Target: Damage-inducible protein DinB, from Mucilaginibacter

Target sequence: MTKAYFKQLFEYDKWASDLLMEKFEKQFPQNPRIYELFSHLISTQRIWLDRILGIPQSVERFQDRLPEEMKGDLENYHLAWMEFIDQLQPGDFDRVVSYVHPNGTPYNERLVDIMAHVVNHGTHHRGNLVVLMKEEGFVIPTLDMIFYVREK

Starting binder: GPPLISHDGQPMLPPLQLELPDGRPASVLIRARDDGRFNVTYRIAGDPEAERLSLTLDELGAFVAEFRVSPEARRLFDRFLDKWPEQRAQ

Every structure and every binding effect on this page was computed; nothing here was measured.

## Trial 1: K83E

Here K83E was examined, made on the starting binder. Predicted binding to the target was enhanced by it, and the replacement was carried forward into the parent. Position 83 is on the binder's second helix. Neither K83 nor E83 held a steady contact with the target, so although the side chain's charge was reversed, the contacts do not explain the gain.

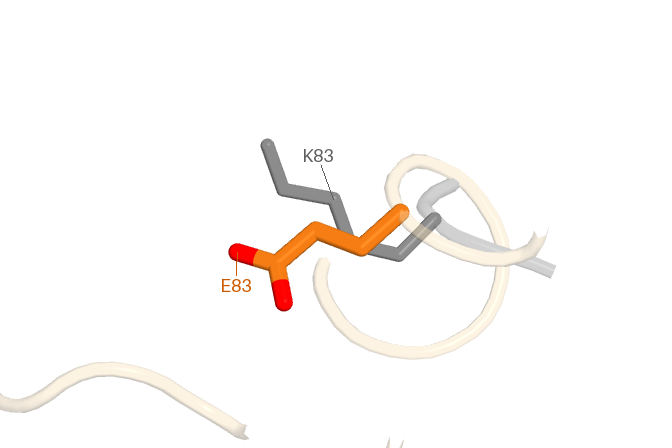
Close-up of K83E, with the old side chain in gray, the new one in orange and the target in blue; no target residue is close enough to be drawn. Only one of the repeated predictions is pictured each time, with dashes for its possible hydrogen bonds; a bond that most other predictions lack is treated as absent in the text.

## Trial 2: I5V, S6D, S27H

Basically, I5V, S6D and S27H together pushed predicted binding upward, and all three joined the parent. The clearest change was on the binder's second strand. S27 had rested against the target's L66, while H27 covered both F28 and L66 and formed an H-bond to E68. Histidine's larger, partly polar ring plausibly suits a spot where greasy and acidic residues meet. In the loop near the binder's start, V5 made only slight contact with P32 and R33, much as I5 had with P32. D6 placed a negative charge near the target's E36, which looks unfavorable by itself. The trial does not show how much each replacement contributed.

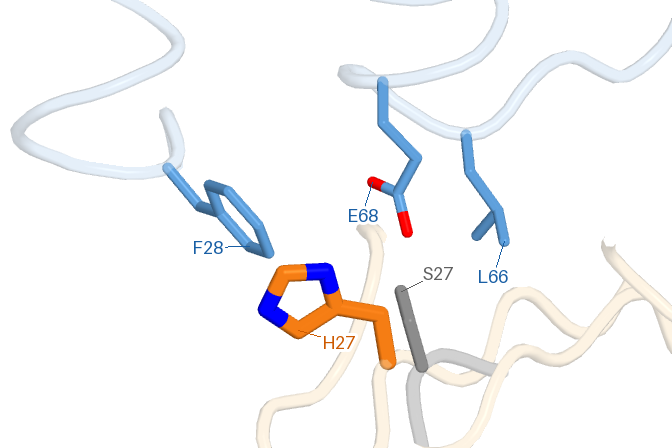
Close-up of S27H, with target residues F28, L66 and E68.

## Trial 3: L29Y

Scoring L29Y suggested much poorer binding to the target, so the parent stayed as it was. L29, on the second strand, had packed against the target's D64. Y29 kept that contact and added one with R65, yet the predicted loss was large. The contact list does not explain it. Tyrosine is bulkier than leucine and carries a polar group, and either feature may be unwelcome here.

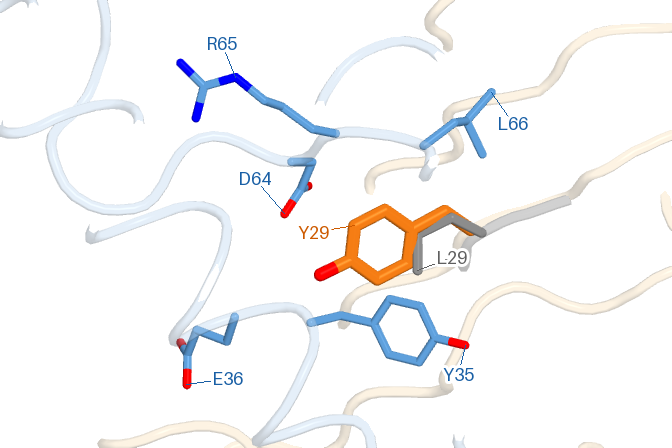
Close-up of L29Y, with target residues Y35, E36, D64, R65 and L66.

## Trial 4: D6L, H27D, N39K

For the variant with D6L, H27D and N39K, predicted affinity relative to the parent fell a long way, and none of the three was kept. H27 had touched F28 and L66 and held an H-bond to E68. D27 lost all of that and set a negative charge beside the negative E68, so repulsion there is a likely part of the loss. L6 removed the like charge near E36 and settled against P32, but this did not rescue the design. K39 stayed only lightly in touch with D64, as N39 had been, while the binder's R31 lost its packing against D64.

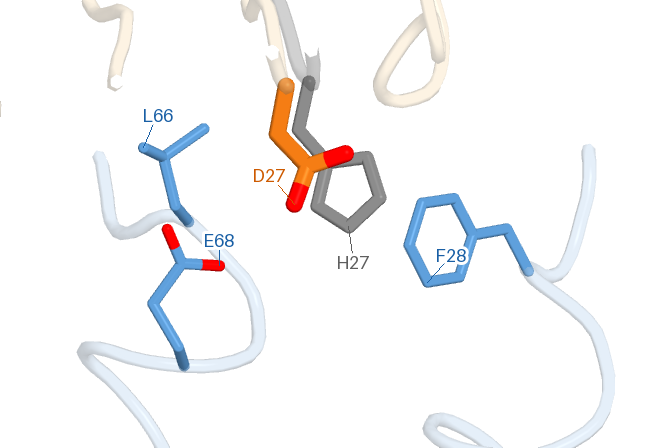
Close-up of H27D, with target residues F28, L66 and E68.

## Trial 5: D6N, M12F, R43N

Here D6N, M12F and R43N were examined together. Predicted binding to the target was diminished by them, and the parent was unchanged. On the third strand, R43 had paired its positive charge with the target's E68. N43 still touched E68 but had no charge to offer, which may account for part of the drop. N6 took the like charge away from E36 and made only light contact there. F12 kept M12's packing against P32 and added Y35. Elsewhere, the binder's P14 lost Y35, Q17 lost F28, and H27 traded L66 for P67. The three effects cannot be separated.

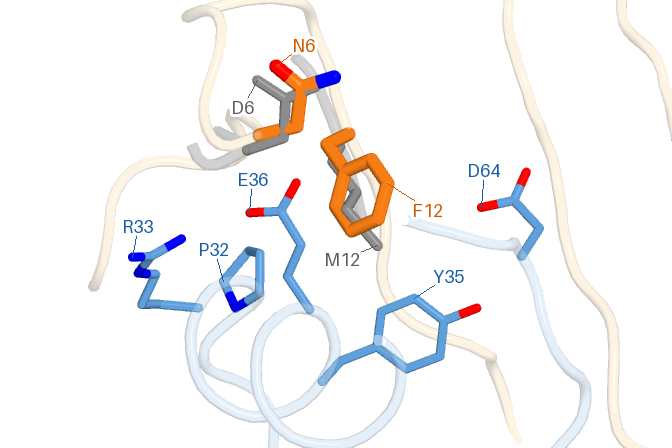
Close-up of M12F and D6N, with target residues P32, R33, Y35, E36 and D64.

## Trial 6: H7Y, Q10R, P85R

Basically, H7Y, Q10R and P85R pushed predicted binding upward, and the trio was carried forward as the new parent. H7, in the loop near the binder's start, had rested on E36 and F62 and made H-bonds to E36 through both its backbone and its side chain. Y7 kept the backbone H-bond, gave up the side-chain one, and lay against R33 and E36. An aromatic ring is a reasonable neighbor for arginine's positive charge, which may have helped. The binder's D6 also gained a backbone H-bond to R33 and packing against E36, although R31 lost its packing against D64. R10 and R85 had no steady target contact, so any part they played is unexplained.

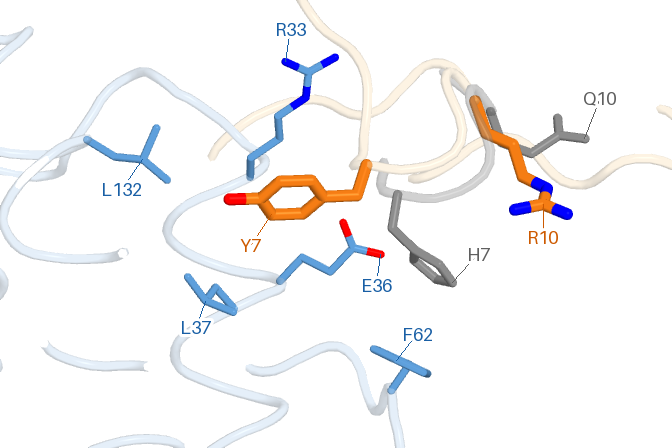
Close-up of H7Y and Q10R, with target residues R33, E36, L37, F62 and L132.

## Trial 7: P14W, P15L, A50R

Scoring P14W, P15L and A50R together suggested far poorer binding to the target, and the parent was retained. The binder also shifted in its modelled pose. P14 had sat against Q30 and Y35, while W14 touched P32 instead. L15 kept F28 and P67 but lost Y35. R50 lost the contact A50 had made with E69, despite its opposite charge. Away from the replacements, P2 let go of Q30 and N31, and D6 lost its backbone H-bond to R33. Tryptophan's size may have been too much for the space a proline had filled, though the trio does not isolate it.

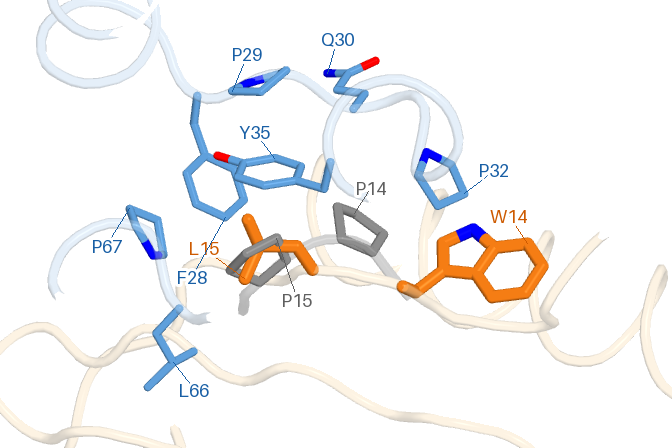
Close-up of P15L and P14W, with target residues F28, P29, Q30, P32, Y35, L66 and P67.

## Trial 8: V5M, L29V, L76S

For the variant with V5M, L29V and L76S, predicted affinity relative to the parent fell sharply, and the parent stayed. V29 touched Y35 in place of D64, the residue L29 had covered. Valine is smaller than leucine and may have left that part of the interface less well filled. M5 and S76 made only slight contacts, as V5 and L76 had. The binder's H27 lost L66, P2 lost Q30, and D6 lost its backbone H-bond to R33. Which replacement did the most harm is not known.

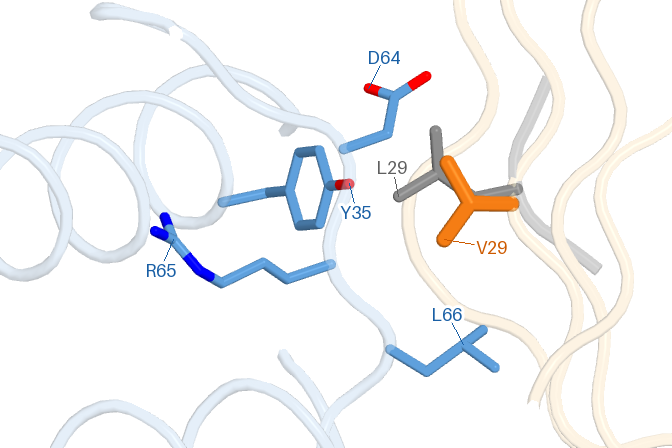
Close-up of L29V, with target residues Y35, D64, R65 and L66.

## Trial 9: V5R, M12V, Q17E

Here V5R, M12V and Q17E were examined. Predicted binding to the target was strongly diminished by them, and the parent was kept. V12 still packed against P32, and E17 still lay on F28, so those contacts look much as before. R5 stayed close to P32 and R33, which placed a positive charge near the target's own arginine, a plausible source of repulsion. The binder's R31 lost its salt bridge with E36, Y7 lost R33, and D6 lost its backbone H-bond to R33.

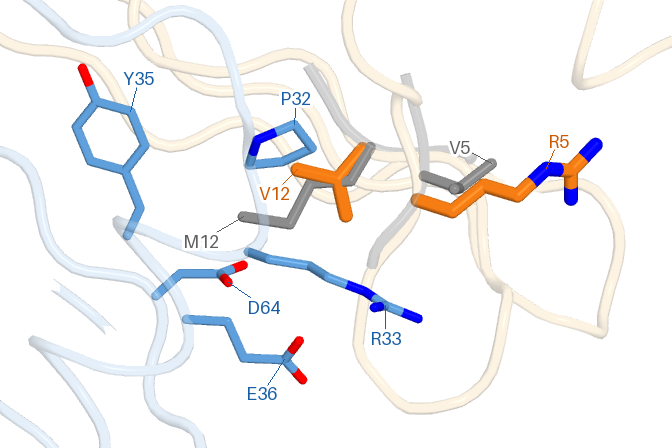
Close-up of M12V and V5R, with target residues P32, R33, Y35, E36 and D64.

## Trial 10: L29N, Y42F, A50G

Basically, L29N, Y42F and A50G pushed predicted binding steeply downward, and the parent did not change. In the parent, L29 packed against D64, Y42 brushed L66, and A50 sat against E69. The modelling gave no reliable placement for the variant, so there are no new contacts to compare. N29 swaps a greasy side chain for a polar one, which may have contributed, but the trial cannot single it out.

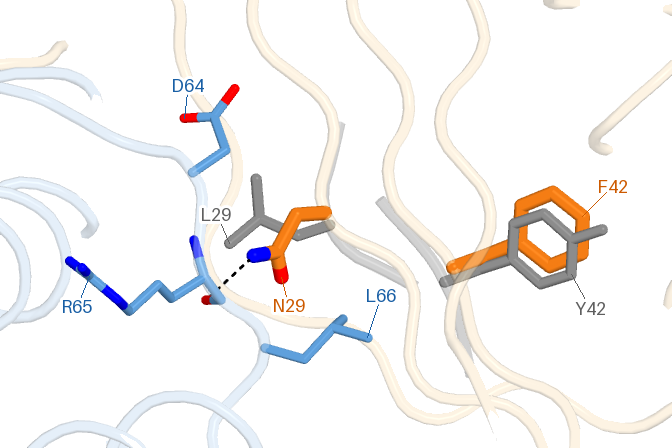
Close-up of L29N and Y42F, with target residues D64, R65 and L66.

## Trial 11: E49S

Scoring E49S suggested essentially unchanged binding to the target, so the parent stayed as it was. E49 lies in a loop and had no steady contact with the target. S49 had none either, which fits the flat result.

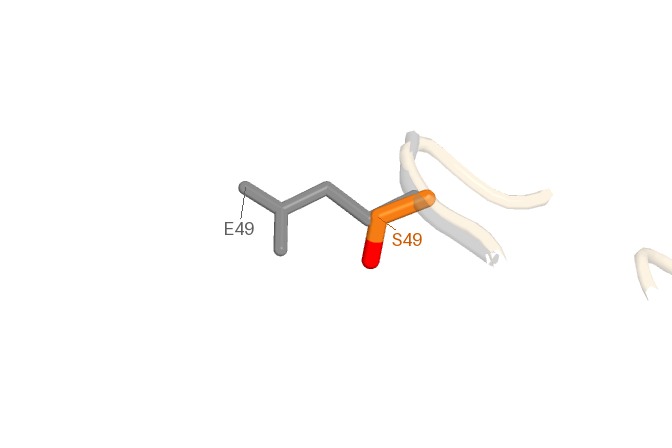
Close-up of E49S; no target residue is close enough to be drawn.

## Trial 12: P15L, Q17F, L76H

For the variant with P15L, Q17F and L76H, predicted affinity relative to the parent fell by a wide margin, and none was kept. The replaced positions themselves explain little: L15 touched the same F28, Y35 and P67 as P15, F17 still lay on F28, and H76 lost only a faint contact with Q30. The visible losses were nearby, where P2 came away from Q30 and N31 and D6 lost its backbone H-bond to R33.

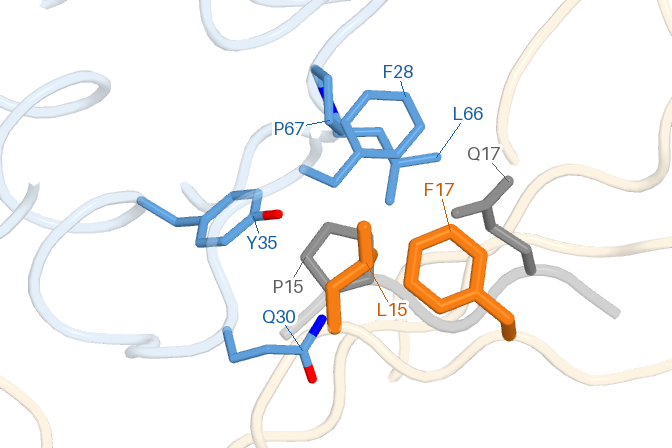
Close-up of P15L and Q17F, with target residues F28, Q30, Y35, L66 and P67.

## Trial 13: D6E, Q17Y, R31H

Here D6E, Q17Y and R31H were examined. Predicted binding to the target was greatly diminished by them, and the parent remained. R31 had formed salt bridges with both E36 and D64. H31 kept only D64, through packing and an H-bond. Histidine is mostly uncharged at neutral pH, so it is probably a weaker partner for two acids. E6 lost D6's contacts with R33 and E36 and only grazed R61 and F62, while Y17 still covered F28. P2 and Y7 also lost contacts, so the blame stays shared.

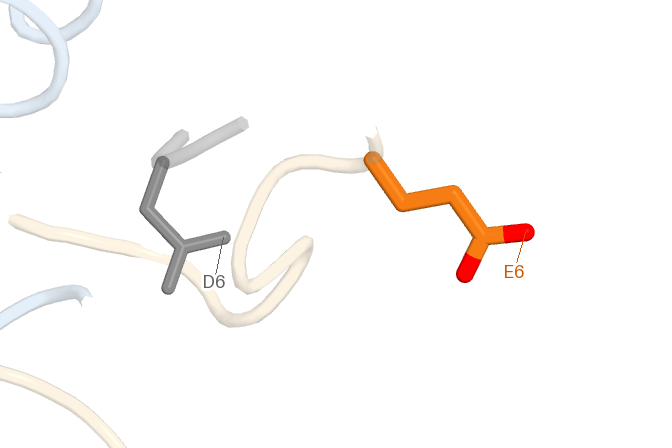
Close-up of D6E, with the old binder laid onto the new pose; no target residue is close enough to be drawn.

## Trial 14: P3L, R43E, L76G

Basically, P3L, R43E and L76G pushed predicted binding far downward, and the parent was left alone. R43 had packed against the target's E68, and E43 would bring a negative charge to that acidic residue, a likely source of repulsion. P3 and L76 had made only faint contacts, with N31 and P32 and with Q30 respectively. No trustworthy pose came out for the variant, so its actual contacts are unknown.

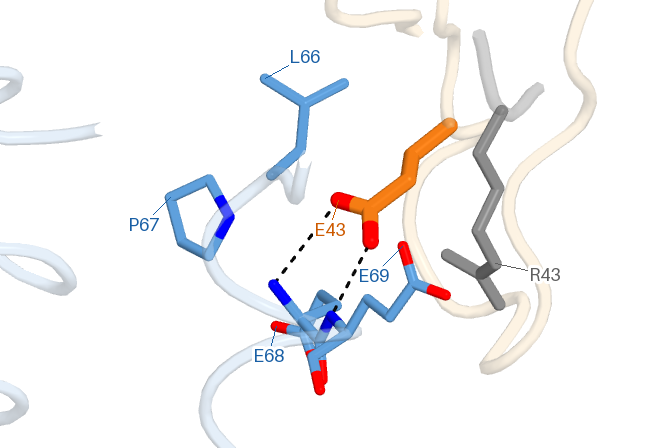
Close-up of R43E, with target residues L66, P67, E68 and E69.

## Trial 15: M12F

Scoring M12F alone suggested poorer binding to the target, and M12 stayed in the parent. F12 still packed against P32, so the direct contact survived. Around it, P2 lost Q30, D6 lost its backbone H-bond to R33, and Y7 exchanged R33 for F62, while L29 gained R65 and L66. Phenylalanine's rigid ring may fit less easily than methionine's flexible chain. The same replacement was part of trial 5 and may have contributed to that loss.

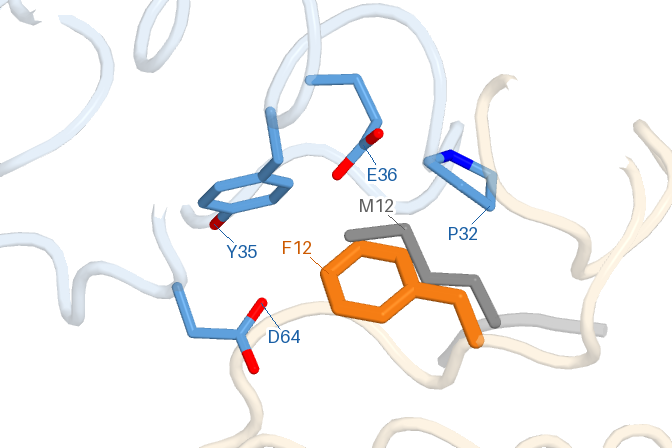
Close-up of M12F, with target residues P32, Y35, E36 and D64.

## Trial 16: P2R, V5R, S54N

For the variant with P2R, V5R and S54N, predicted affinity relative to the parent fell heavily, and the parent was kept. R2 formed a salt bridge with the target's E135 but gave up P2's packing against Q30 and N31. R5 again sat near R33, where two positive charges probably repel. The binder's R31 lost its salt bridge with E36, and D8 came close to E36 with a like charge. N54, like S54, had no steady contact.

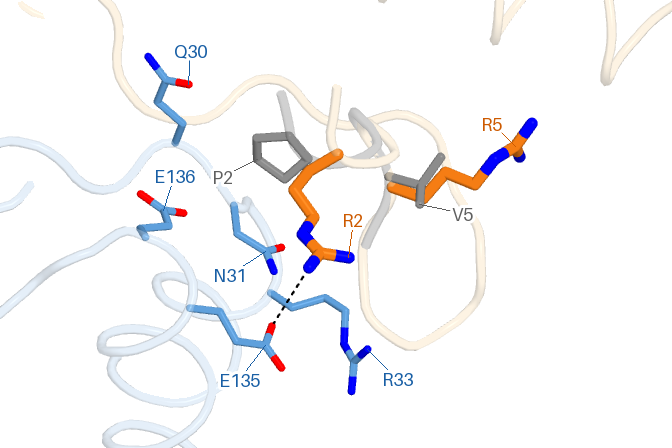
Close-up of P2R and V5R, with target residues Q30, N31, R33, E135 and E136.

## Trial 17: V5Y, Y7P, P14V

Here V5Y, Y7P and P14V were examined. Predicted binding to the target was diminished by them, and the parent held. The modelled pose shifted. Y5 gained an H-bond to E36, but P7 lost everything Y7 had made with R33 and E36, and V14 lost P14's contacts with Q30 and Y35. P11 and L13 moved onto P32, and P11 also reached E36. These new contacts apparently did not make up for the ones lost.

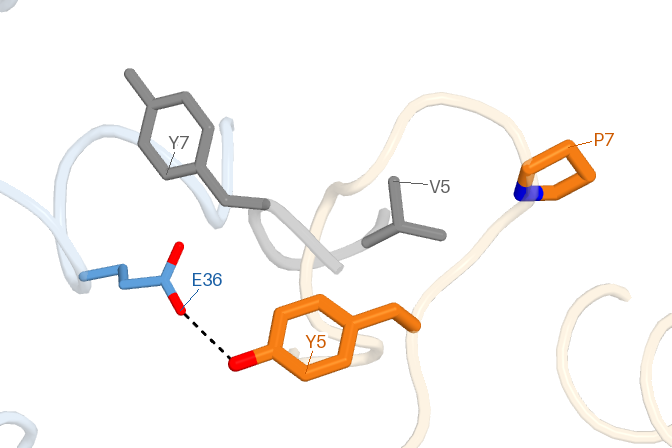
Close-up of Y7P and V5Y, with the old binder laid onto the new pose and target residue E36.

## Trial 18: Y7P

Basically, Y7P alone pushed predicted binding downward, and Y7 was retained. P7 still touched E36 but lost the packing against R33 and the backbone H-bond to E36. The binder's D6 also lost its contacts with R33 and E36. Proline has no aromatic ring to set beside R33, which may be part of the reason. Because the replacement was tested singly, the predicted loss belongs to it.

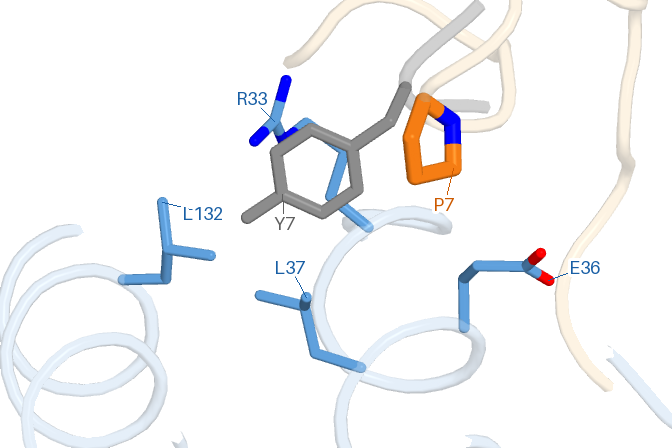
Close-up of Y7P, with target residues R33, E36, L37 and L132.

## The best design

The best design was the parent set in trial 6, predicted to bind far better than the starting binder. It carries K83E, I5V, S6D, S27H, H7Y, Q10R and P85R.

Final binder: GPPLVDYDGRPMLPPLQLELPDGRPAHVLIRARDDGRFNVTYRIAGDPEAERLSLTLDELGAFVAEFRVSPEARRLFDRFLDEWREQRAQ

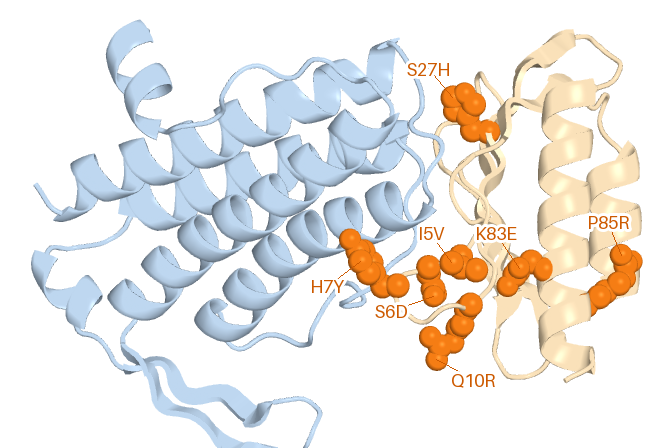
The whole final complex, with the target in pale blue, the binder in pale orange and the side chains that differ from the start as orange spheres.

## What this target wants from a binder

The predictions favor a binder that lays a loop along the target's P32, R33 and E36 and places positive or H-bonding side chains beside its acids, D64, E68 and E69. The firmest lessons come from single replacements. Position 7 favors tyrosine over proline, position 12 favors flexible methionine over phenylalanine, and position 29 favors leucine over tyrosine. Valine and asparagine at 29 also appeared only in losing groups.

Other lessons are less certain because replacements came together. Position 27 seems to suit histidine, which can cover F28 and L66 and H-bond to E68; aspartate there is best avoided. Arginine looks preferable at 31, facing E36 and D64, and at 43, facing E68. R52 contacts D64 and E69 but was never varied. Prolines at 2, 14 and 15 appear worth keeping, and position 5 seems better small and uncharged than as arginine near R33.

D6 remains a puzzle: it sits near E36 with a like charge, yet leucine, asparagine and glutamate there all came in losing groups. Position 49 tolerated serine, and the gain from K83E has no explanation in the contacts. Across the trials, extra contacts did not guarantee better predicted binding, so a new side chain should be judged also by what its neighbors lose.